The binder covers a largely hydrophobic surface of helices and loops, together with the N-terminal segment, on a tetratricopeptide repeat protein from the Burkholderia cepacia complex.

Target sequence: MIVGSCACQKSLDYFDKALKLNPDQPFVYFNRARAYETLGDINASIADLERCLTYDPDDALSAKIKERVAQLRARL

Starting nanobody (VHH): EVQLQESGGGLVQAGGSLRLSCAASGRTSFIYAIGWFRQAPGKEREFVAEINLFGGSTYYADSVKGRFTISRDNAKNTVYLQMNSLKPEDTAVYYCAAGIIMDDDYAYWGQGTQVTVSS

The predicted pose of the binder on its target:
């Protein structure tokens, strides 16, 4: 298991600063989606996951992202 | 897909140093963590060090803390493991591994590089 995979305490400000430096970072959008989900902002979480799809992940990763989006949409 | 290639292994005397490199290629923009693992003959593969590309946090196994340093060079898409004060018990095949988004485990692995520390 990846040791740092549960490091979810980053503030939204941290994500904004990282994306100002380099906006083409799918892993940042993924982590922000997890933060939004924890905060209960399901629509913002979905938007960030969908942004990850714009970076053309392979078929397996795309399917995982789409499945997670569907799970989140069901909570709306 | 992601491909990982280790380099920098070899034979070194106890107390010496080596620097391992892990070069990532392919669809690397989805990588959020790079780790180093090692496996000695007859033993299970064990965690050595990890760098999280989100925020740059580093993690080390207790057995290497203070002796090994993991770092990255964003311009070269490369992660390093600086190994100082090497001991015979550090002898192992060293693997780099990558974790991608949506996964909690390392999905991509290099072929490994041999490190041998002689007494």
């Amino acid at each position: 298991m990846i040791v740092g995979s549960c490091a979810c305490q980053k503030s939204l400000d941290y994500f904004d600063k990282a994306l100002k430096l380099n906006p083409d970072q799918p892993f940042v959008y993924f982590n922000r989606a997890r933060a939004y989900e924890t905060l209960g902002d399901i629509n913002a979480s979905i938007a960030d996951l969908e942004r990850c799809l714009t970076y053309d992940p392979d078929d397996a990763l795309s399917a995982k992202i789409k499945e997670r989006v569907a799970q989140l949409r069901a909570r709306l | 897909e992601v491909q990982l290639q280790e380099s920098g292994g070899g034979l070194v005397q106890a107390g010496g140093s080596l620097r391992l490199s892990c070069a990532a290629s392919g669809r690397t923009s989805f990588i959020y963590a790079i780790g180093w693992f090692r496996q000695a003959p007859g033993k299970e593969r064990e965690f050595v060090a990890e760098i999280n590309l989100f925020g740059g946090s580093t993690y080390y196994a207790d057995s290497v803390k203070g002796r090994f340093t993991i770092s990255r060079d964003n311009a070269k898409n490369t992660v390093y493991l600086q190994m100082n004060s090497l001991k015979p018990e550090d002898t192992a095949v060293y693997y780099c591994a990558a974790g991608i988004i949506m996964d909690d485990d390392y999905a991509y692995w290099g072929q490994g590089t041999q490190v041998t520390v002689s007494s």

Numbering runs sequentially along each chain, not by an antibody scheme. Every replacement is in the binder, whose binding loops are CDR1, CDR2 and CDR3, and each trial is compared with the best design so far, called the reference. All structures and outcomes here are computed predictions, not laboratory measurements.

## Trial 1

Problem: Should M102F+D103G, in CDR3, be considered a gain-of-binding variant?

Solution: No, it is predicted to lose binding. Binder M102 lies against target F30, L61, K64, I65 and R68, while binder D103 forms a salt bridge with K64. The variant cannot be placed reliably. A rigid ring may fit less well than flexible methionine, and glycine cannot form the bridge.

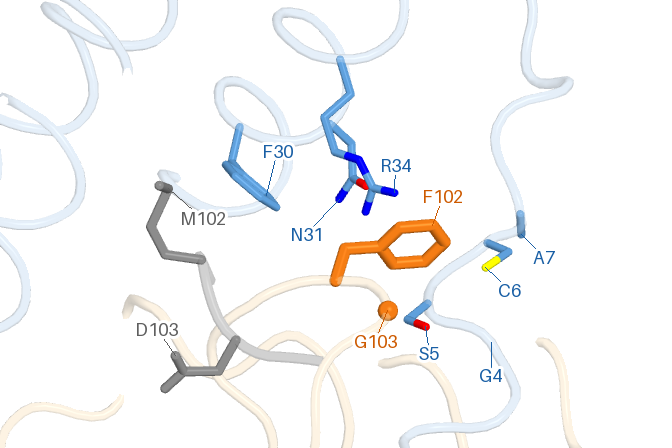
M102F+D103G overlaid on the earlier pose near target F30, N31 and R34, with old side chains gray, new ones orange and target residues blue. Only one of the repeated predictions is pictured each time, with dashes for its possible hydrogen bonds; the text follows the consensus of the predictions, so the two can differ.

## Trial 2

Problem: Does F30R+Y32F+D103S make a better binder than the reference?

Solution: No, it is modelled as a poorer binder. In CDR1, binder F30 nestles among target P26, Y55, D56, P57 and L61, and binder Y32 meets target I2, S5 and F27. No dependable pose emerges. Burying arginine in that mostly nonpolar patch may be costly, as may removing the charge at 103.

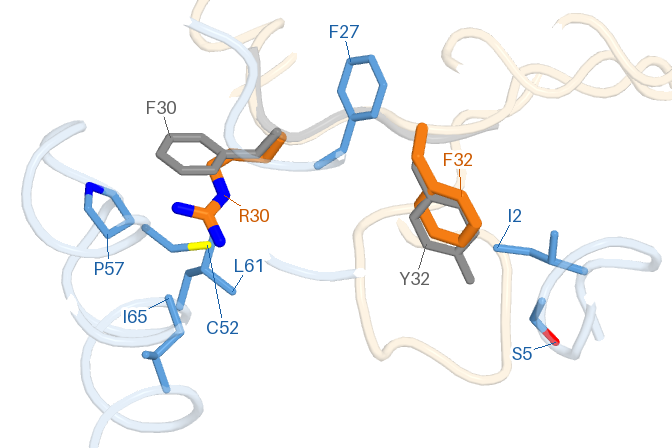
F30R+Y32F overlaid on the earlier pose near target I2, F27, P57 and L61.

## Trial 3

Problem: A quick check on L53K+M102Y: gain, loss, or wash?

Solution: A predicted loss. Binder L53, in CDR2, rests on target F27. Lysine brings a charge to that nonpolar contact, while tyrosine adds bulk at 102. Either could interfere, but the variant's placement is too uncertain to tell.

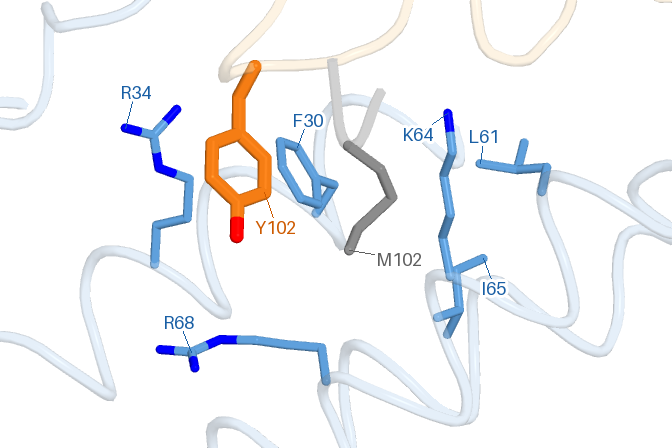
M102Y overlaid on the earlier pose near target F30, L61, K64 and R68.

## Trial 4

Problem: Would you keep the CDR2 variant F54L or drop it?

Solution: Keep it; predicted binding improves, and it becomes the reference. Leucine retains the contacts with target Y14, F15, F27, V28 and N31, giving up only K10. A smaller hydrophobic side chain may settle more easily among these aromatic rings.

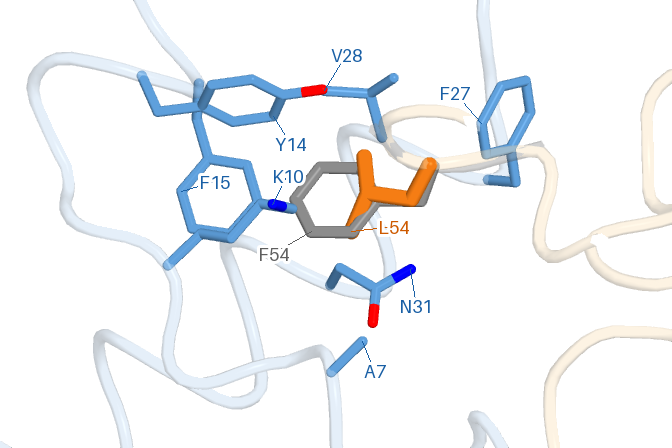
F54L among target Y14, F15, F27, V28 and N31.

## Trial 5

Problem: Should Y32I+N52T+D104E count as a gain-of-binding variant?

Solution: Yes, it gains predicted binding, and all three replacements carry forward. Binder I32 keeps target I2 but leaves S5 and F27. In CDR2, T52 rests against target G4 where asparagine hydrogen-bonded to its backbone. In CDR3, E104 preserves a backbone-to-backbone hydrogen bond with target I2. These contacts neither explain the gain nor single out one replacement.

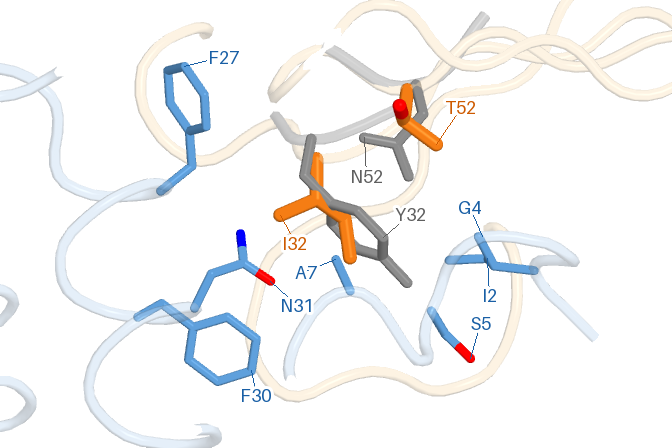
Y32I+N52T beside target I2, G4, S5 and F27.

## Trial 6

Problem: Is the E50T+D103N version a better binder than the reference?

Solution: No, it is predicted to be poorer. In CDR2, E50 touches target I2 and V3 and hydrogen-bonds to the backbone of V3 and G4; the shorter threonine only touches V3. Binder N103 reduces the salt bridge with target K64 to a hydrogen bond. Binder L54 also loses target K10, a contact the reference has regained. The diminished polar contacts plausibly contribute.

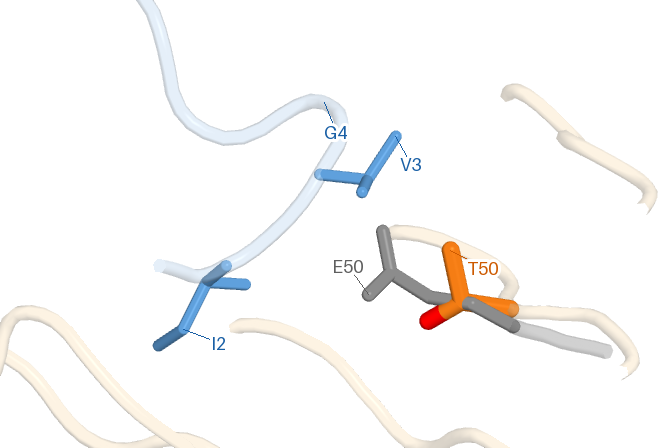
E50T beside target I2, V3 and G4.

## Trial 7

Problem: Is S29R+L53R a gain, a loss, or a wash?

Solution: A computed loss. In CDR1, S29 touches only target P26. Arginine adds a salt bridge and hydrogen bond to target D24, contact with Y55 and a backbone hydrogen bond with F27. Binder R53 still meets target F27. However, the pose shifts, and binder F47, E50 and T52 lose contacts with target V3 and G4, which may outweigh the additions.

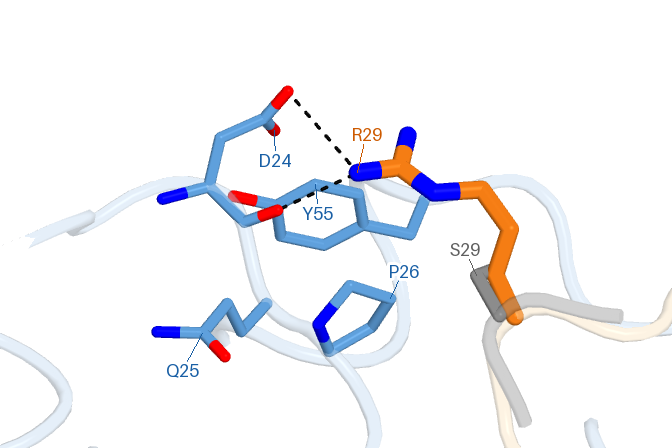
S29R beside target D24, P26 and Y55.

## Trial 8

Problem: Would you keep R27H+S29R, both in CDR1, or drop it?

Solution: Either way; predicted binding is about the same, so the reference stays. Binder R27 hydrogen-bonds to the backbone of target D56 and leans on D58, whereas histidine only grazes them. Binder R29 adds target Y55, and binder E1 gains a hydrogen bond to target D58, so the changes may cancel.

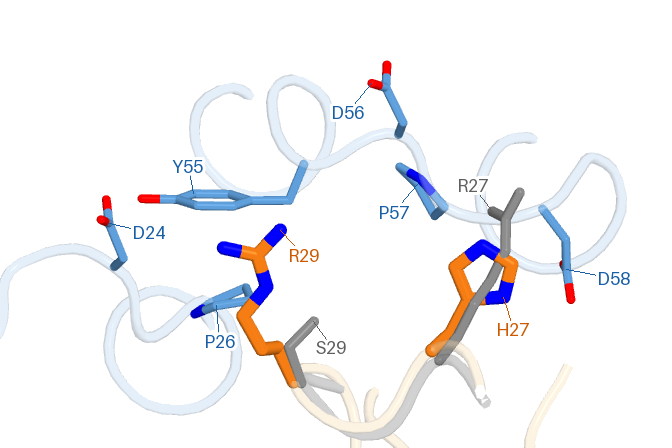
R27H+S29R near target P26, Y55, D56 and D58.

## Trial 9

Problem: Should F30W+I32W be considered a gain-of-binding variant?

Solution: No, predicted binding falls sharply. Binder F30 occupies the patch around target P26, Y55 and L61, and binder I32 touches target I2. The variant has no trustworthy pose; perhaps CDR1 lacks room here for one or both tryptophans.

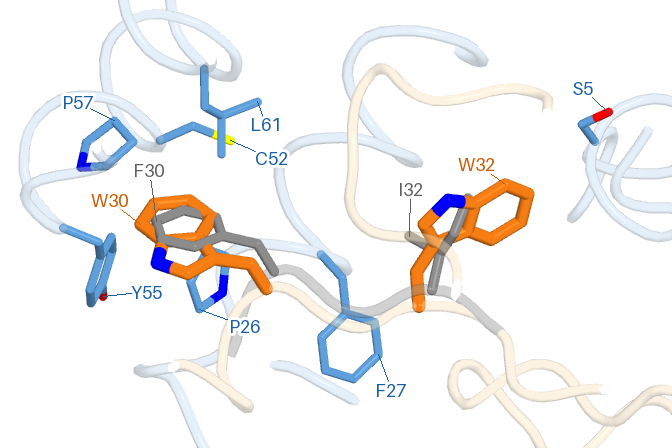
F30W+I32W near target P26, F27, Y55 and L61.

## Trial 10

Problem: Does I101F+M102P, in CDR3, bind better than the reference?

Solution: No, it is modelled as far poorer. Binder I101 contacts target F27, F30, C52 and L61, and binder M102 extends this hydrophobic cluster. The new contacts cannot be assigned with confidence. Phenylalanine may crowd the site, while proline restricts the backbone and may distort the loop.

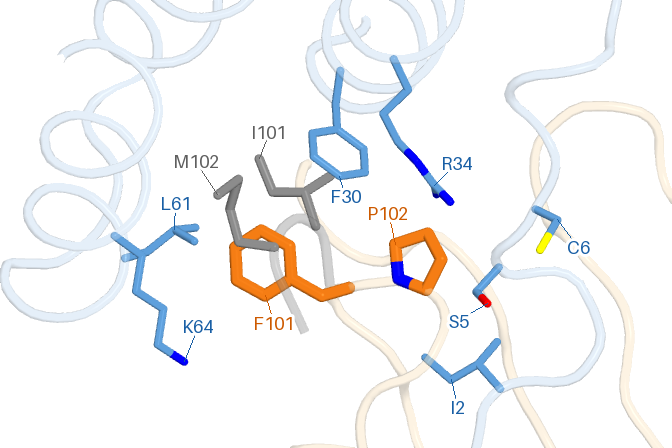
I101F+M102P overlaid on the earlier pose near target F30, R34, L61 and K64.

## Trial 11

Problem: A quick check on Y59H+M102Y: gain, loss, or wash?

Solution: A large predicted loss. In CDR2, Y59 covers target V3 and G4, and histidine offers a smaller, more polar ring. As in trial 3, a variant carrying M102Y finds no reliable pose, which casts suspicion on that replacement without isolating it.

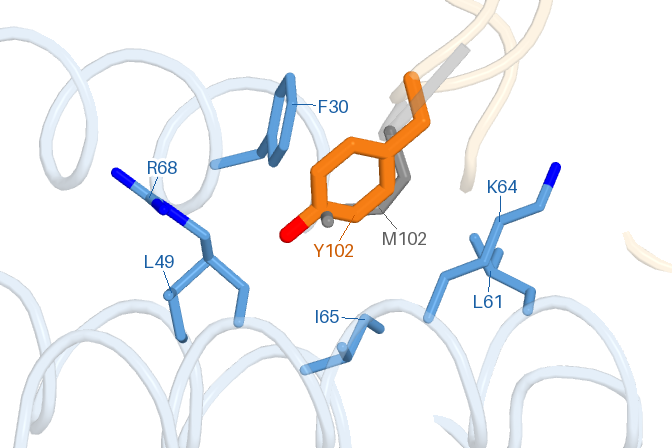
M102Y near target F30, L61, I65 and R68.

## Trial 12

Problem: Would you keep S29R on its own or drop it?

Solution: Drop it; predicted binding suffers. Arginine keeps target P26 and adds Y55 and the D24 salt bridge. The pose shifts, bringing binder F30 onto target F30 and C52, but binder T52 loses target G4 and binder L54 loses target K10 and N31. Gains in CDR1 seem to come at the expense of CDR2.

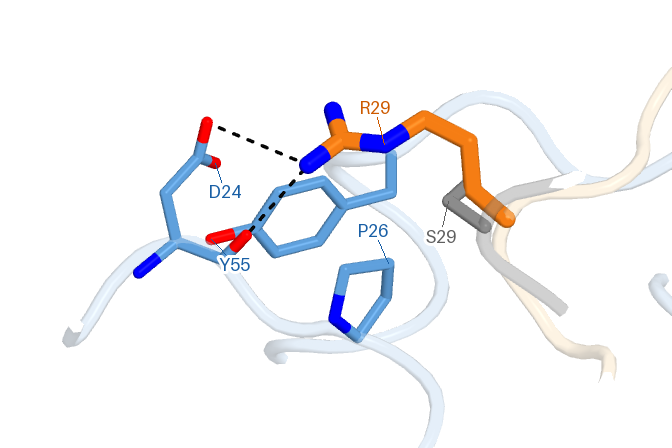
S29R near target D24, P26 and Y55.

## Trial 13

Problem: Is R27H+L53R+M102K a gain-of-binding variant?

Solution: No, it is expected to bind far more weakly. It removes the arginine beside target D56 and D58 and puts positive charges where hydrophobic side chains meet target F27 and L61. No convincing pose results. Repulsion between binder K102 and target K64 and R68 is one possible cause.

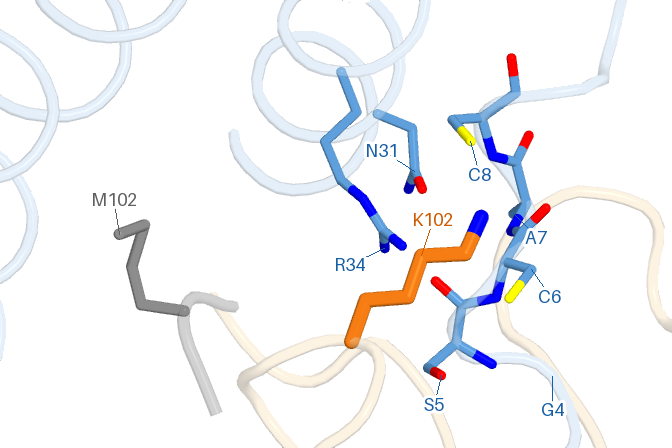
M102K overlaid on the earlier pose near target S5, N31 and R34.

## Trial 14

Problem: Is the S29W+S57R version a better binder than the reference?

Solution: No, it is computed to be poorer. Tryptophan, like serine, touches only target P26. In CDR2, S57 brushes target K10, but arginine finds no lasting partner, and binder L54 loses K10 too. The added bulk appears to buy nothing, and like charges may repel.

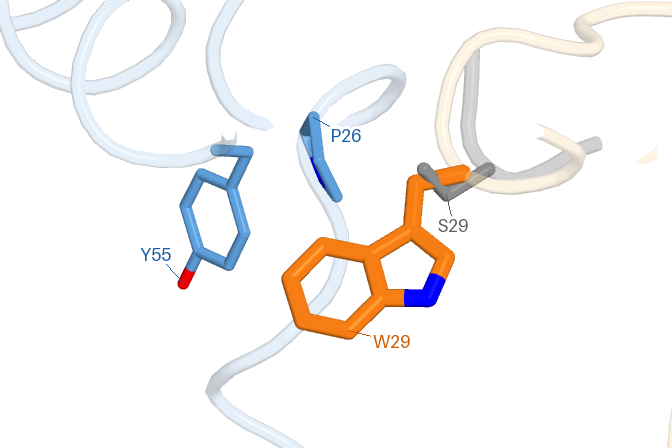
S29W beside target P26 and Y55.

## Trial 15

Problem: Is S29R+I101L a gain, a loss, or a wash?

Solution: A predicted gain, and both replacements enter the reference. The pose shifts: binder L101 keeps target F30 but exchanges F27, C52 and L61 for N31 and R34. Binder R29 adds target D24, Y55 and the F27 backbone, and binder F30 reaches target F30 and C52, although CDR2 loses contacts with target G4 and F27. Since S29R alone does worse against the same reference, I101L makes the difference in this pairing, perhaps because leucine's branching suits the shifted pose.

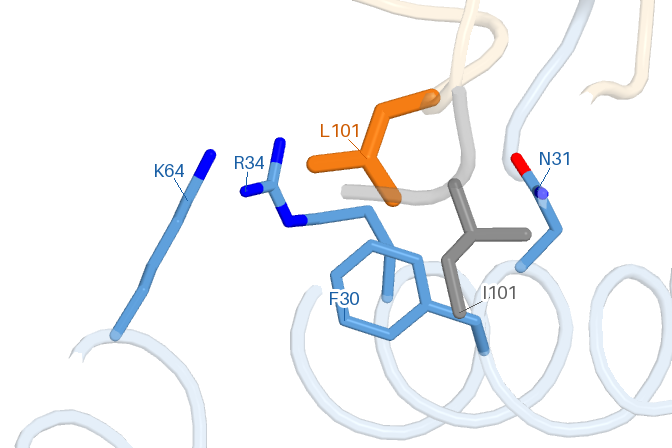
I101L near target F30, N31 and R34, with the old binder overlaid on the new pose.

## Trial 16

Problem: Would you keep R27H+G55L or drop it?

Solution: Keep it; modelled binding improves, making this the reference. Binder H27 retains target D58 but gives up P57 and the D56 salt bridge. In CDR2, L55 lies against target Y14, replacing glycine's backbone hydrogen bond. Binder L53 regains target F27, while binder L54 releases target Y14 and V28. Leucine against an aromatic ring may help, but the two replacements' effects cannot be separated.

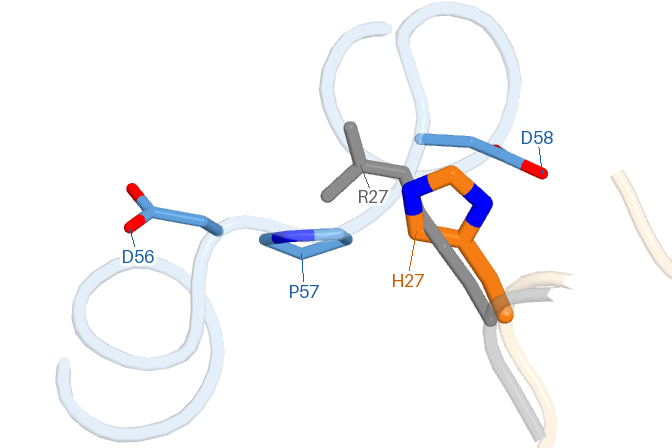
R27H beside target D56, P57 and D58.

## Trial 17

Problem: Should Y59I be considered a gain-of-binding variant?

Solution: No, the predicted effect is about neutral, and the reference keeps tyrosine. Isoleucine holds target V3 but loses G4, suggesting that nonpolar contact with V3 is enough here.

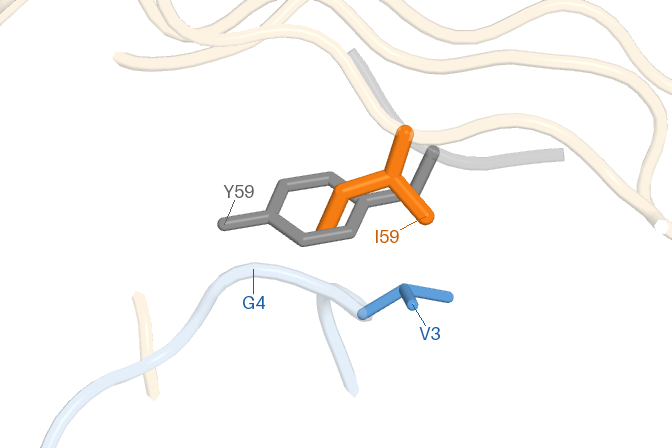
Y59I beside target V3 and G4.

## What the target wants

The best design comes from trial 16 and is predicted to bind far better than the start. It carries R27H+S29R+Y32I+N52T+F54L+G55L+I101L+D104E.

Final sequence: EVQLQESGGGLVQAGGSLRLSCAASGHTRFIIAIGWFRQAPGKEREFVAEITLLLGSTYYADSVKGRFTISRDNAKNTVYLQMNSLKPEDTAVYYCAAGILMDEDYAYWGQGTQVTVSS

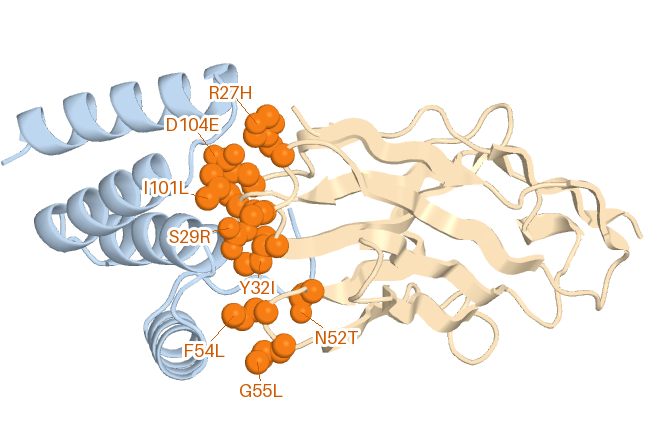
The whole final complex, with the target pale blue, the binder pale orange and side chains that differ from the start as orange spheres.

The predictions favor moderately sized hydrophobic side chains over the helices: binder F30 among target P26, Y55 and L61; leucines at 53 to 55 over target Y14, F15 and F27; and binder L101 on target F30. At the target's N-terminus, they favor hydrogen bonds to its backbone from binder E50, E104 and D105, with tyrosine or isoleucine at 59 covering target V3.

Charges appear to suit places with a partner. Binder D103 and E104 end up paired with target R34, and binder R29 with target D24, though S29R features in a predicted gain only alongside I101L.

The predictions disfavor variants with tryptophans at binder 30 and 32, positive charge at 30 or 53, a shortened side chain at 50, or a replacement of D103 or M102, the latter finally resting on target S5 and F15. These warnings all come from combined replacements made before the pose shift of trial 15, so each is tentative.